The binder covers a patch of a STAS domain-containing protein made up of two helical stretches, a short length of strand and the neighbouring loops. The helices expose a mix of nonpolar and charged side chains, and two arginines lie to one side, on the strand and in a loop.

Target sequence: MTVKFEKEPHARHTMIRVSGRLRSKHLDELKVQLAEAQPRIVLDLNGVTLVDIEIVRFLNDCEDAGVELLNCRPYIREWMIRENEREE

The binder is an antibody Fv, with this starting sequence: VH: EVQLVQSGAEVKKPGSSVKVSCKASGGNLSLSAISWVRQAPGQGLEWMGAIIRFVDKANYAQKFQGRVTITADESTSTAYMELSSLRSEDTAVYYCARRNFGLTYFKYWGQGTLVTVSS VL: NFMLTQPHSVSESPGKTVTISCTRSSGSIKDYFVQWYQQRPGSAPTTVIYEDSKRASGVPDRFSGSIDSSSNSASLTISGLKTEDEADYYCQSYTDDKTILIFGGGTKLTVL

Folding the sequences together gives this model.
């Protein structure tokens, strides 16, 4: 399954558009995309159809680090909330 | 609450090296950039470099290229700054500072480590 | 090389307003976020303003930040000065390589 990362520079932020089935095997590439981005950083998840638990945990880490998440599907957002509450 | 605790003060001779540690506790450190900032007595803040911990990539100010090495050990939540070929003008307080990766500013600062370089 | 130039010192009376400038030597100030840090003697710096004009948590609203494109500068404004505001203030921004940071020279604020 193919995942696609597209960077769009804007004035003082970087948007990273993600599409496909985003799973733990894609984490290394996602981390590289984030490391090459300029603050402020926005992840657009409109095209993400499927995630696994490692991605859910990573997305929570991104939000905690000030990365803005856009267009996150409701089931992913709900899963993120539940995973955060389990942690304390 | 994130806390950054640095190693203790050091007295060094010219030509030697110093390695200062910065241990993070509390909170999630996986998506952070750790900077090292120094301040000579009576002087301003000077950014030395940073490491992006989740890809283990360091960037350095041109002034310190070749003399500074910034590393991190994820297993101990500790960042390190090593400055070589020390001179008396390297006498300063060395701070570590943490930026949450998606943000633009240093949210957390260590207490500072005084490094004194004298004969 | 770019620089961020601040006045060496400013002073003002309690209750009054002071403005500390931060002028960028090359590139447009609007293209790079500006942060402001406060440092009291013997202490590590703390953030007061980030992203040009946003106040850090716990910072009173008498602290404000702004950008002026015509002078290519940022400003920290502190109104209703209190003696506890006496500190060194640093602006911070980015070089054209946005992974490389630089601080202004610092401004000592004295409240008389």
């Amino acid at each position: 399954m193919t995942v696609k990362f597209e960077k769009e520079p804007h004035a003082r932020h970087t948007m990273i558009r993600v599409s496909g089935r985003l799973r733990s095997k894609h984490l290394d590439e996602l981390k590289v995309q984030l490391a090459e981005a300029q603050p402020r950083i926005v992840l657009d998840l409109n095209g993400v159809t499927l995630v696994d638990i490692e991605i859910v945990r990573f997305l929570n880490d991104c939000e905690d680090a000030g990365v803005e998440l856009l267009n996150c599907r409701p089931y992913i957002r709900e899963w993120m909330i539940r995973e955060n509450e389990r942690e304390e | 609450e994130v806390q950054l605790v640095q190693s203790g003060a050091e007295v060094k001779k010219p030509g030697s090296s110093v390695k200062v540690s910065c241990k993070a506790s509390g909170g999630n450190l996986s998506l952070s950039a750790i900077s090292w900032v120094r301040q000579a007595p009576g002087q301003g803040l000077e950014w030395m470099g940073a490491i992006i911990r989740f890809v283990d990539k360091a960037n350095y100010a041109q002034k310190f290229q070749g003399r500074v090495t910034i590393t991190a050990d994820e297993s101990t939540s500790t960042a390190y700054m090593e400055l070589s070929s020390l001179r008396s003008e390297d006498t300063a307080v060395y701070y570590c500072a943490r930026r949450n990766f998606g943000l633009t500013y240093f949210k957390y600062w260590g207490q500072g480590t005084l490094v004194t370089v004298s004969s | 090389n770019f620089m961020l130039t601040q006045p060496h010192s400013v002073s003002e009376s309690p209750g009054k307003t002071v403005t500390i400038s931060c002028t960028r030597s090359s590139g447009s100030i609007k293209d790079y976020f500006v942060q402001w840090y406060q440092q009291r003697p013997g202490s590590a710096p703390t953030t007061v303003i980030y992203e040009d004009s946003k106040r850090a948590s716990g910072v009173p609203d008498r602290f404000s930040g702004s950008i002026d494109s015509s002078s290519n500068s940022a400003s920290l404004t502190i109104s209703g000065l209190k003696t506890e505001d006496e500190a060194d203030y640093y602006c911070q921004s980015y070089t054209d390589d946005k992974t490389i940071l630089i601080f202004g020279g610092g401004t000592k604020l004295t409240v008389l």

Residues are numbered sequentially along each chain, not by an antibody scheme. All structures and changes in binding described here are computed, and none is measured. Each variant is made from, and compared with, the best design so far, called the parent.

Isoleucine in place of heavy-chain Phe54 appears to have no effect on predicted binding. In CDR-H2, the ring rests against target Lys31, Leu34 and Ala35, and the smaller, branched isoleucine reaches the same helical residues. Heavy-chain Arg99 also picks up a contact with target Pro39, but the parent stays as it is.

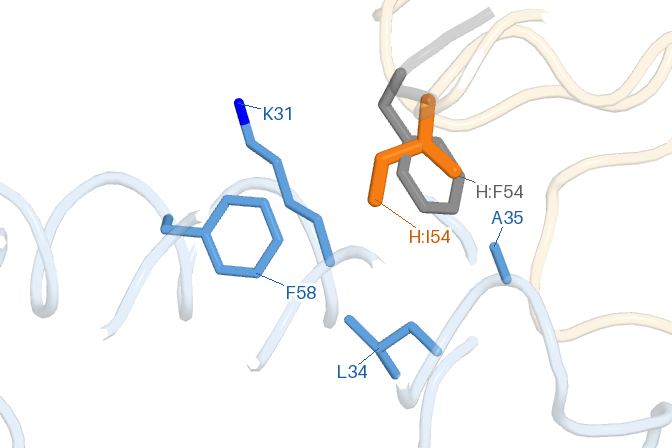
Isoleucine in place of heavy-chain Phe54, with the old side chain gray, the new one orange and target Lys31, Leu34, Ala35 and Phe58 blue. Dashes in these pictures mark polar contacts in a single prediction; the text follows the consensus of the predictions, so the two can differ.

Incorporating threonine in place of light-chain Asp31 is not expected to alter affinity. This CDR-L1 aspartate only grazes target Arg12, and threonine makes similarly faint contact with target Ala11 and Arg12. The negative charge probably contributes little here, and the substitution is not kept.

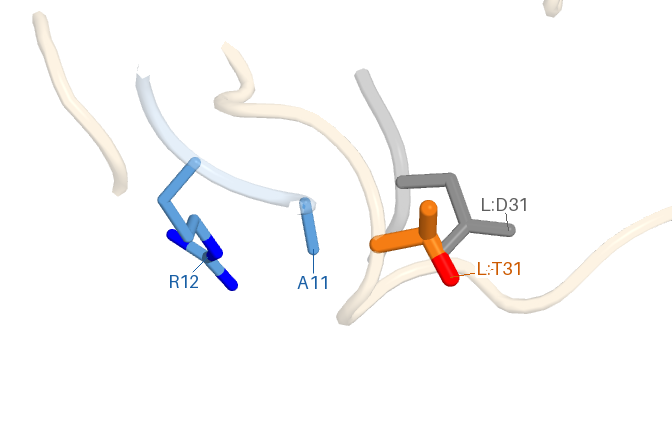
Threonine in place of light-chain Asp31, beside target Ala11 and Arg12.

Modeling suggests that, with arginine in place of light-chain Lys54, the binder retains its affinity. Both side chains put a positive charge from CDR-L2 close to target Arg40, so any repulsion presumably persists. Lysine stays.

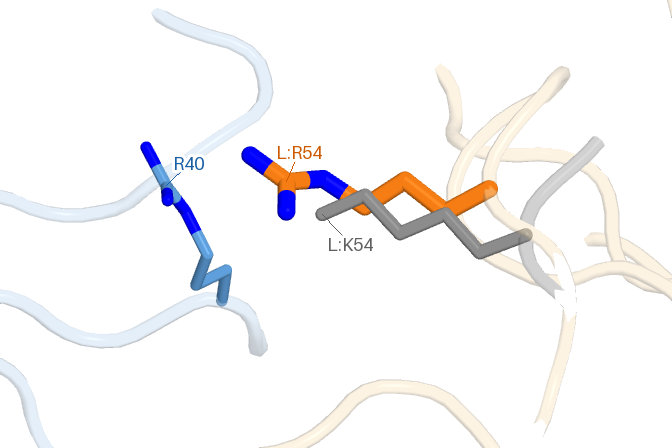
Arginine in place of light-chain Lys54, near target Arg40.

Proline in place of heavy-chain Thr104 appears to improve predicted binding. Either residue lies against target Pro39, so the contacts alone do not explain the gain. Proline may stiffen CDR-H3, and its nonpolar ring may suit the target's proline better than a hydroxyl-bearing side chain does. This variant becomes the parent.

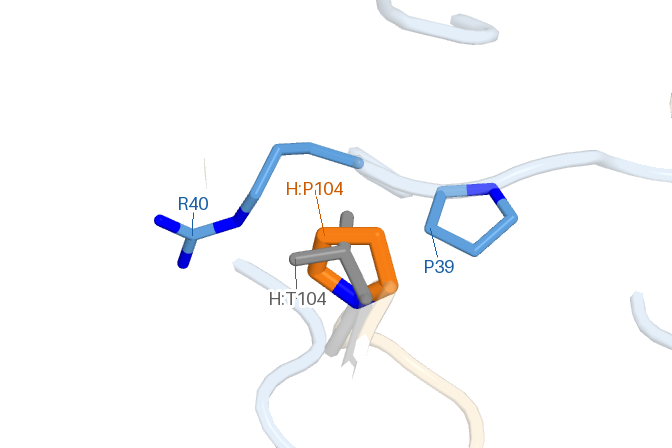
Proline in place of heavy-chain Thr104, with target Pro39 and Arg40.

Incorporating threonine in place of light-chain Ile29 is predicted to leave affinity about the same. The CDR-L1 isoleucine hardly reaches target Arg12, whereas the threonine forms a backbone hydrogen bond to it. That bond brings no evident advantage, and the parent is unchanged.

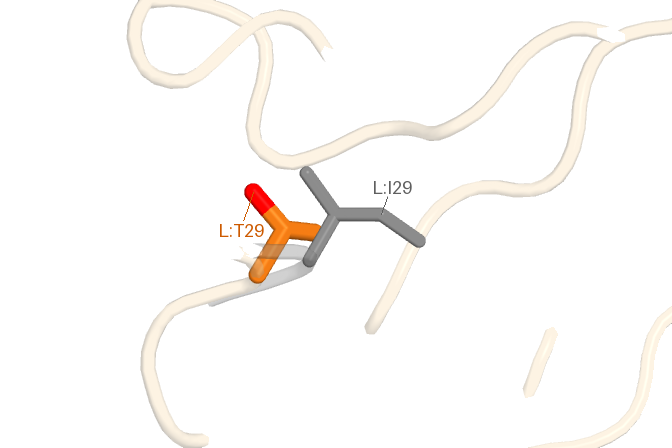
Threonine in place of light-chain Ile29, with no target residue near enough to be drawn.

Modeling suggests that, with isoleucine in place of heavy-chain Phe54 in the proline-bearing parent, the binder keeps its affinity. Isoleucine holds on to target Lys31 and Ala35 but loses Leu34. Elsewhere, heavy-chain Val55 meets target Val32, while target Gln38 trades its contact with light-chain Lys98 for packing with heavy-chain Ile52 and a hydrogen bond from heavy-chain Arg99. Light-chain Lys54 is also no longer close to target Arg40. These changes may offset one another, and phenylalanine is retained.

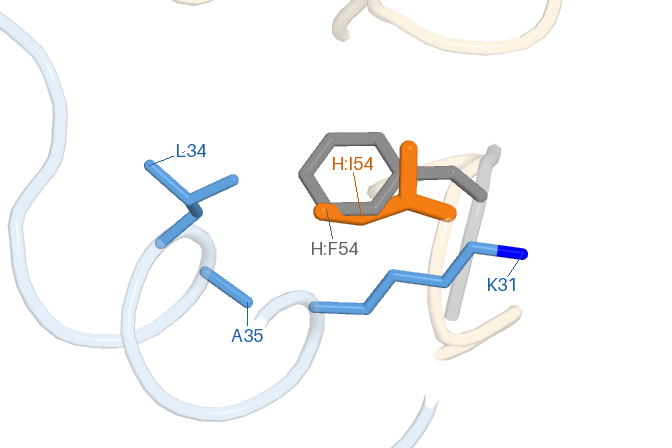
Isoleucine in place of heavy-chain Phe54, with target Lys31, Leu34 and Ala35.

Glycine in place of heavy-chain Leu31 appears to impair predicted binding severely. From CDR-H1, leucine nestles against target Phe58, Asp61, Cys62 and Ala65, of which glycine merely brushes the last. Removing the side chain probably uncovers this helical face and may loosen the loop. Heavy-chain Phe54 also loses target Leu34. New contacts, from heavy-chain Phe101 to target Val67 and from light-chain Tyr94 to target Pro39, do not compensate, so leucine stays.

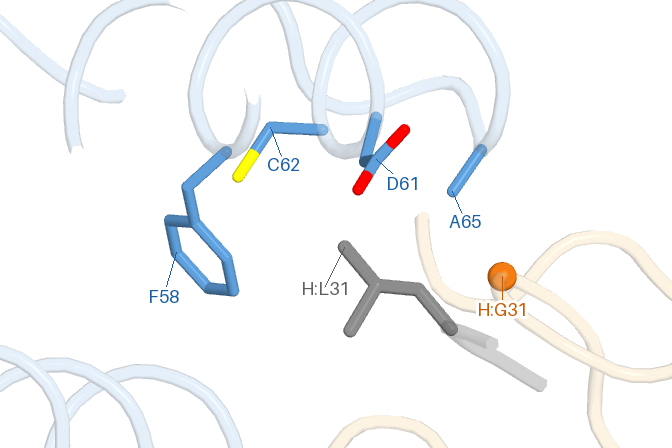
Glycine in place of heavy-chain Leu31, with target Phe58, Asp61, Cys62 and Ala65.

Incorporating arginine in place of heavy-chain Phe101 is expected to reduce affinity sharply. This CDR-H3 phenylalanine sits on a nonpolar cluster of target Leu34, Ala35 and Ile41. With arginine the binder shifts, and the new side chain hydrogen-bonds to target Asn60 and forms salt bridges with target Glu63 and Asp64. Heavy-chain Leu31 loses target Phe58, Asp61 and Cys62 as heavy-chain Phe54 moves onto that helix. The cluster probably cannot accommodate a charge, and the new polar contacts seem a poor exchange for the original packing. The variant is dropped.

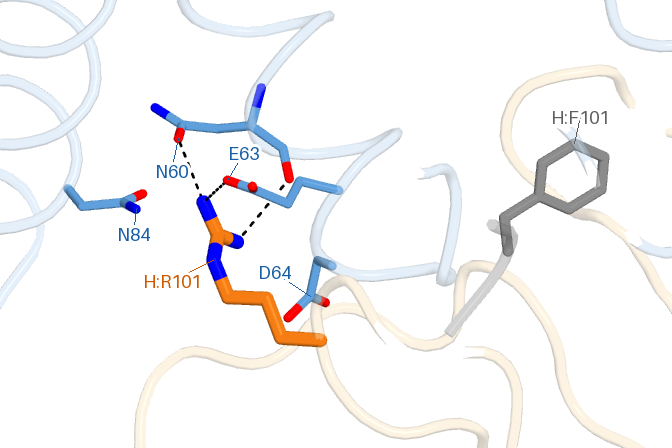
Arginine in place of heavy-chain Phe101, with the parent overlaid on the variant and target Asn60, Glu63, Asp64 and Asn84 drawn.

Modeling suggests that, with leucine in place of light-chain Asp31 and glutamine in place of light-chain Asp52, affinity holds steady. In the current parent, the first aspartate lies against target Ala11 and the second, in CDR-L2, forms a salt bridge with target Arg12. Both replacements only skim this target loop, and heavy-chain Ile52 loses its contact with target Ala35. The salt bridge seems dispensable in this combination, though the two effects cannot be separated. Neither substitution is kept.

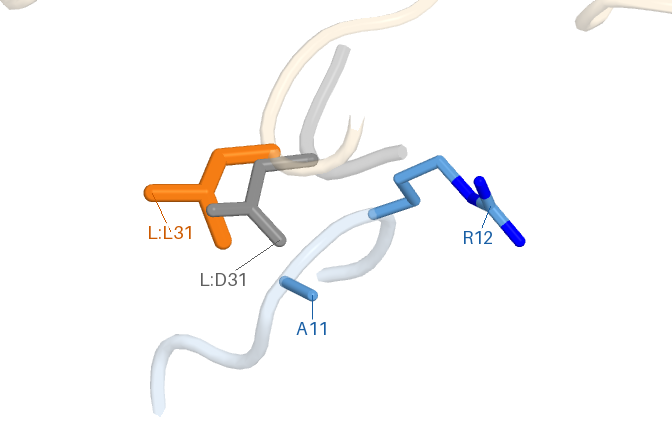
Leucine in place of light-chain Asp31, beside target Ala11 and Arg12.

Valine in place of heavy-chain Ile52, together with tyrosine in place of heavy-chain Phe101, appears to strengthen predicted binding. In CDR-H2, the shorter valine gives up most of isoleucine's contact with target Ala35. Tyrosine preserves the ring's packing against target Leu34, Ala35 and Ile41 and adds hydrogen bonds to the target backbone at Ala35 and Ala37. Those bonds are a plausible contributor, but neither substitution can be credited alone. Both pass into the new parent.

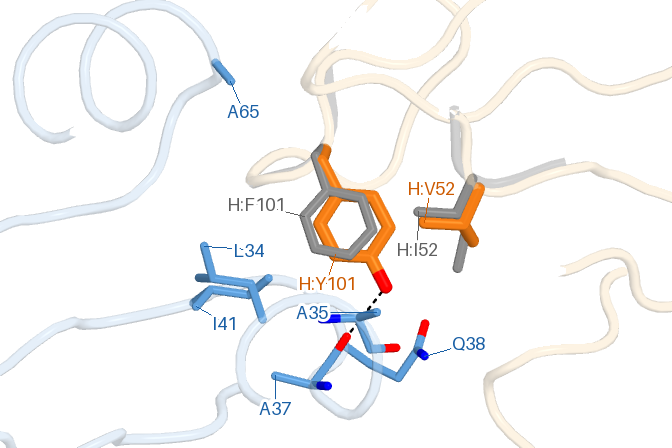
Valine in place of heavy-chain Ile52 and tyrosine in place of heavy-chain Phe101, with target Leu34, Ala35, Ala37 and Ile41.

Incorporating leucine in place of heavy-chain Tyr101 is not predicted to change affinity appreciably. Leucine keeps only the contact with target Leu34 and makes neither hydrogen bond. Heavy-chain Val52 now settles against target Ala35, while heavy-chain Phe54 loses target Leu34. The result suggests that nonpolar bulk matters more here than the ring or its hydroxyl, and it cautions against crediting the previous gain to hydrogen bonds alone. The parent keeps tyrosine.

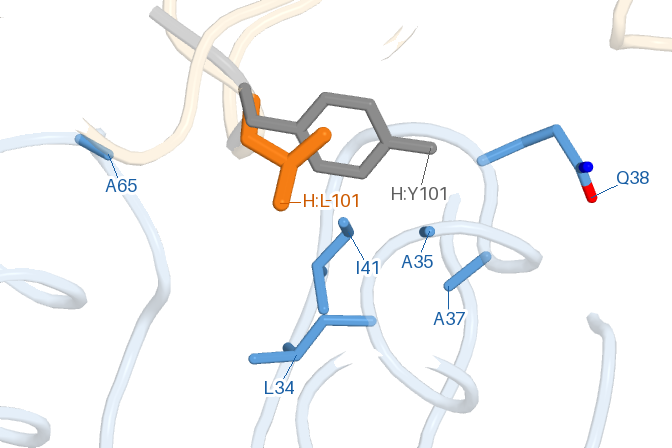
Leucine in place of heavy-chain Tyr101, with target Leu34, Ala35, Ala37 and Ile41.

Modeling suggests that, with asparagine in place of light-chain Asp52, the binder loses much of its affinity. A neutral amide cannot reproduce the aspartate's salt bridge with target Arg12, but the variant cannot be placed reliably on the target, so its contacts are unknown. Lost charge is at most a partial explanation, since glutamine is tolerated here in an earlier parent, alongside another substitution. The variant is set aside.

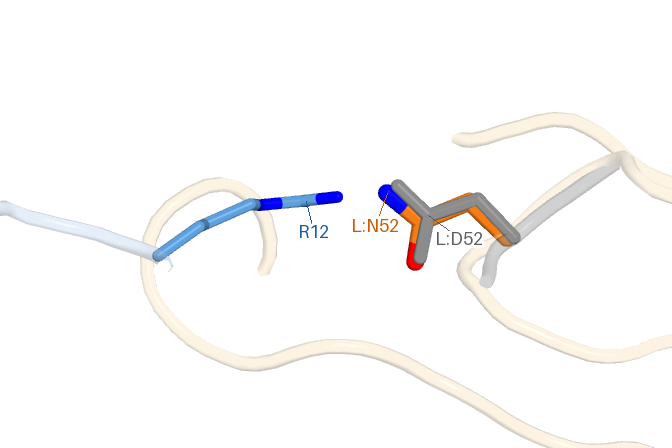
Asparagine in place of light-chain Asp52, overlaid on the parent beside target Arg12.

Valine in place of heavy-chain Leu31, combined with aspartate in place of light-chain Phe33, appears to weaken predicted binding greatly. In the parent, the leucine covers target Phe58, Asp61 and Cys62, and the CDR-L1 phenylalanine lies against target Arg12 and Arg40. No trustworthy arrangement of the complex emerges for the variant. Valine may be too short, or aspartate may be unable to replace a broad ring despite the nearby positive charges, or both. Neither is carried forward.

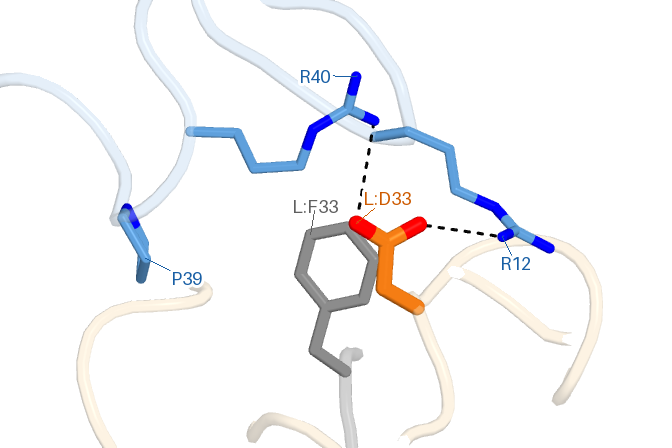
Aspartate in place of light-chain Phe33, with target Arg12, Pro39 and Arg40.

Incorporating glutamate in place of light-chain Asp52 is expected to boost affinity. The salt bridge with target Arg12 remains, light-chain Tyr32 gains a backbone hydrogen bond to the same arginine, and light-chain Phe33 exchanges target Arg40 for Pro39. The extra methylene may let the arginine settle more closely against CDR-L1 while staying paired with the acid. This variant becomes the parent.

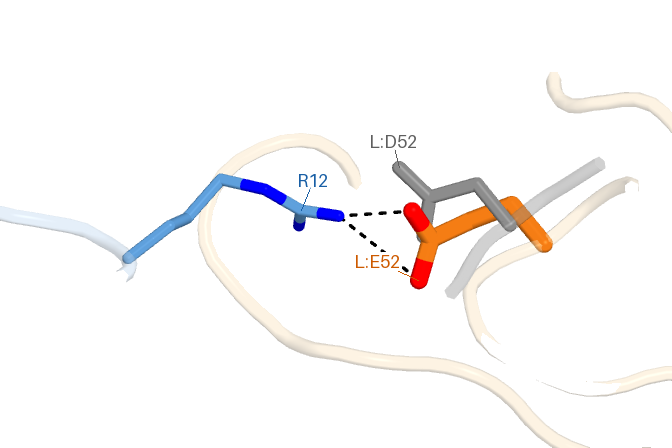
Glutamate in place of light-chain Asp52, beside target Arg12.

Modeling suggests that, with isoleucine in place of heavy-chain Phe54 in this parent, the binder loses affinity. Isoleucine still meets target Lys31, Leu34 and Ala35 and even adds Phe58, so its own contacts do not explain the loss. A hydrogen bond between heavy-chain Asn28 and target Asp64 disappears, which may contribute. Because the same substitution is neutral in earlier parents, its effect seems to depend on the rest of the interface. Phenylalanine stays.

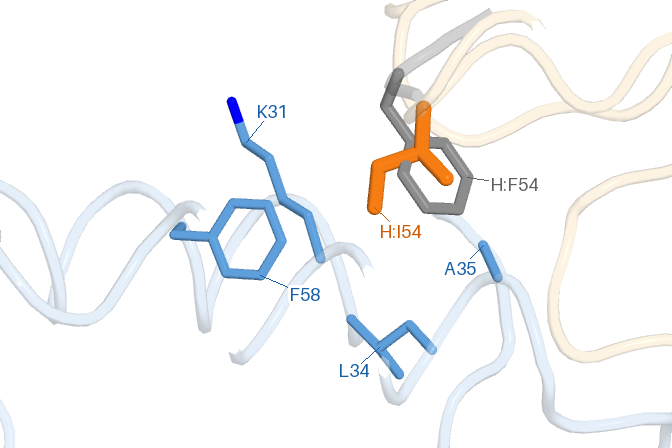
Isoleucine in place of heavy-chain Phe54, with target Lys31, Leu34, Ala35 and Phe58.

The best design overall carries heavy-chain Val52, Tyr101 and Pro104 together with light-chain Glu52. It is predicted to bind far better than the starting design, and its interface is modeled with confidence.

Final sequence: VH: EVQLVQSGAEVKKPGSSVKVSCKASGGNLSLSAISWVRQAPGQGLEWMGAIVRFVDKANYAQKFQGRVTITADESTSTAYMELSSLRSEDTAVYYCARRNYGLPYFKYWGQGTLVTVSS VL: NFMLTQPHSVSESPGKTVTISCTRSSGSIKDYFVQWYQQRPGSAPTTVIYEESKRASGVPDRFSGSIDSSSNSASLTISGLKTEDEADYYCQSYTDDKTILIFGGGTKLTVL

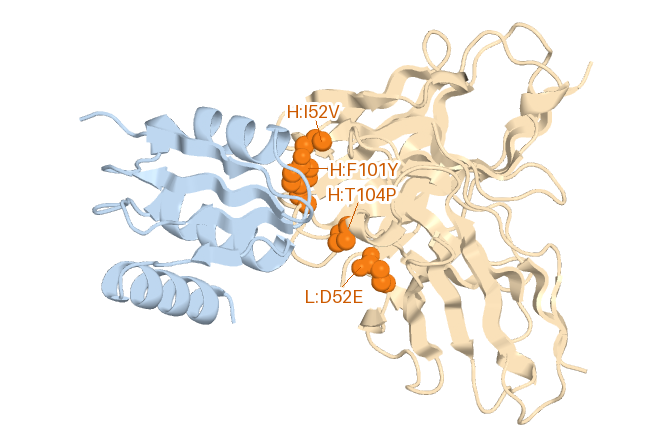
The whole final complex, with the target pale blue, the binder pale orange and the side chains that differ from the start as orange spheres.

For this target, the predictions favor a heavy chain that covers the helices with sizeable nonpolar side chains. Heavy-chain position 31 suits leucine, against target Phe58 and Cys62, and heavy-chain position 54 is most dependable as phenylalanine, over target Lys31, Leu34 and Ala35. Heavy-chain position 101 takes tyrosine or leucine against target Leu34, alongside heavy-chain Val52, and proline is preferred at heavy-chain position 104, against target Pro39. In the light chain, the favored arrangement surrounds target Arg12 with glutamate at position 52, the CDR-L1 backbone and the ring of Phe33.

The predictions argue against glycine at heavy-chain position 31, arginine at heavy-chain position 101, asparagine at light-chain position 52, and heavy-chain Val31 paired with light-chain Asp33. The substitutions tried at light-chain positions 29, 31 and 54 make little predicted difference.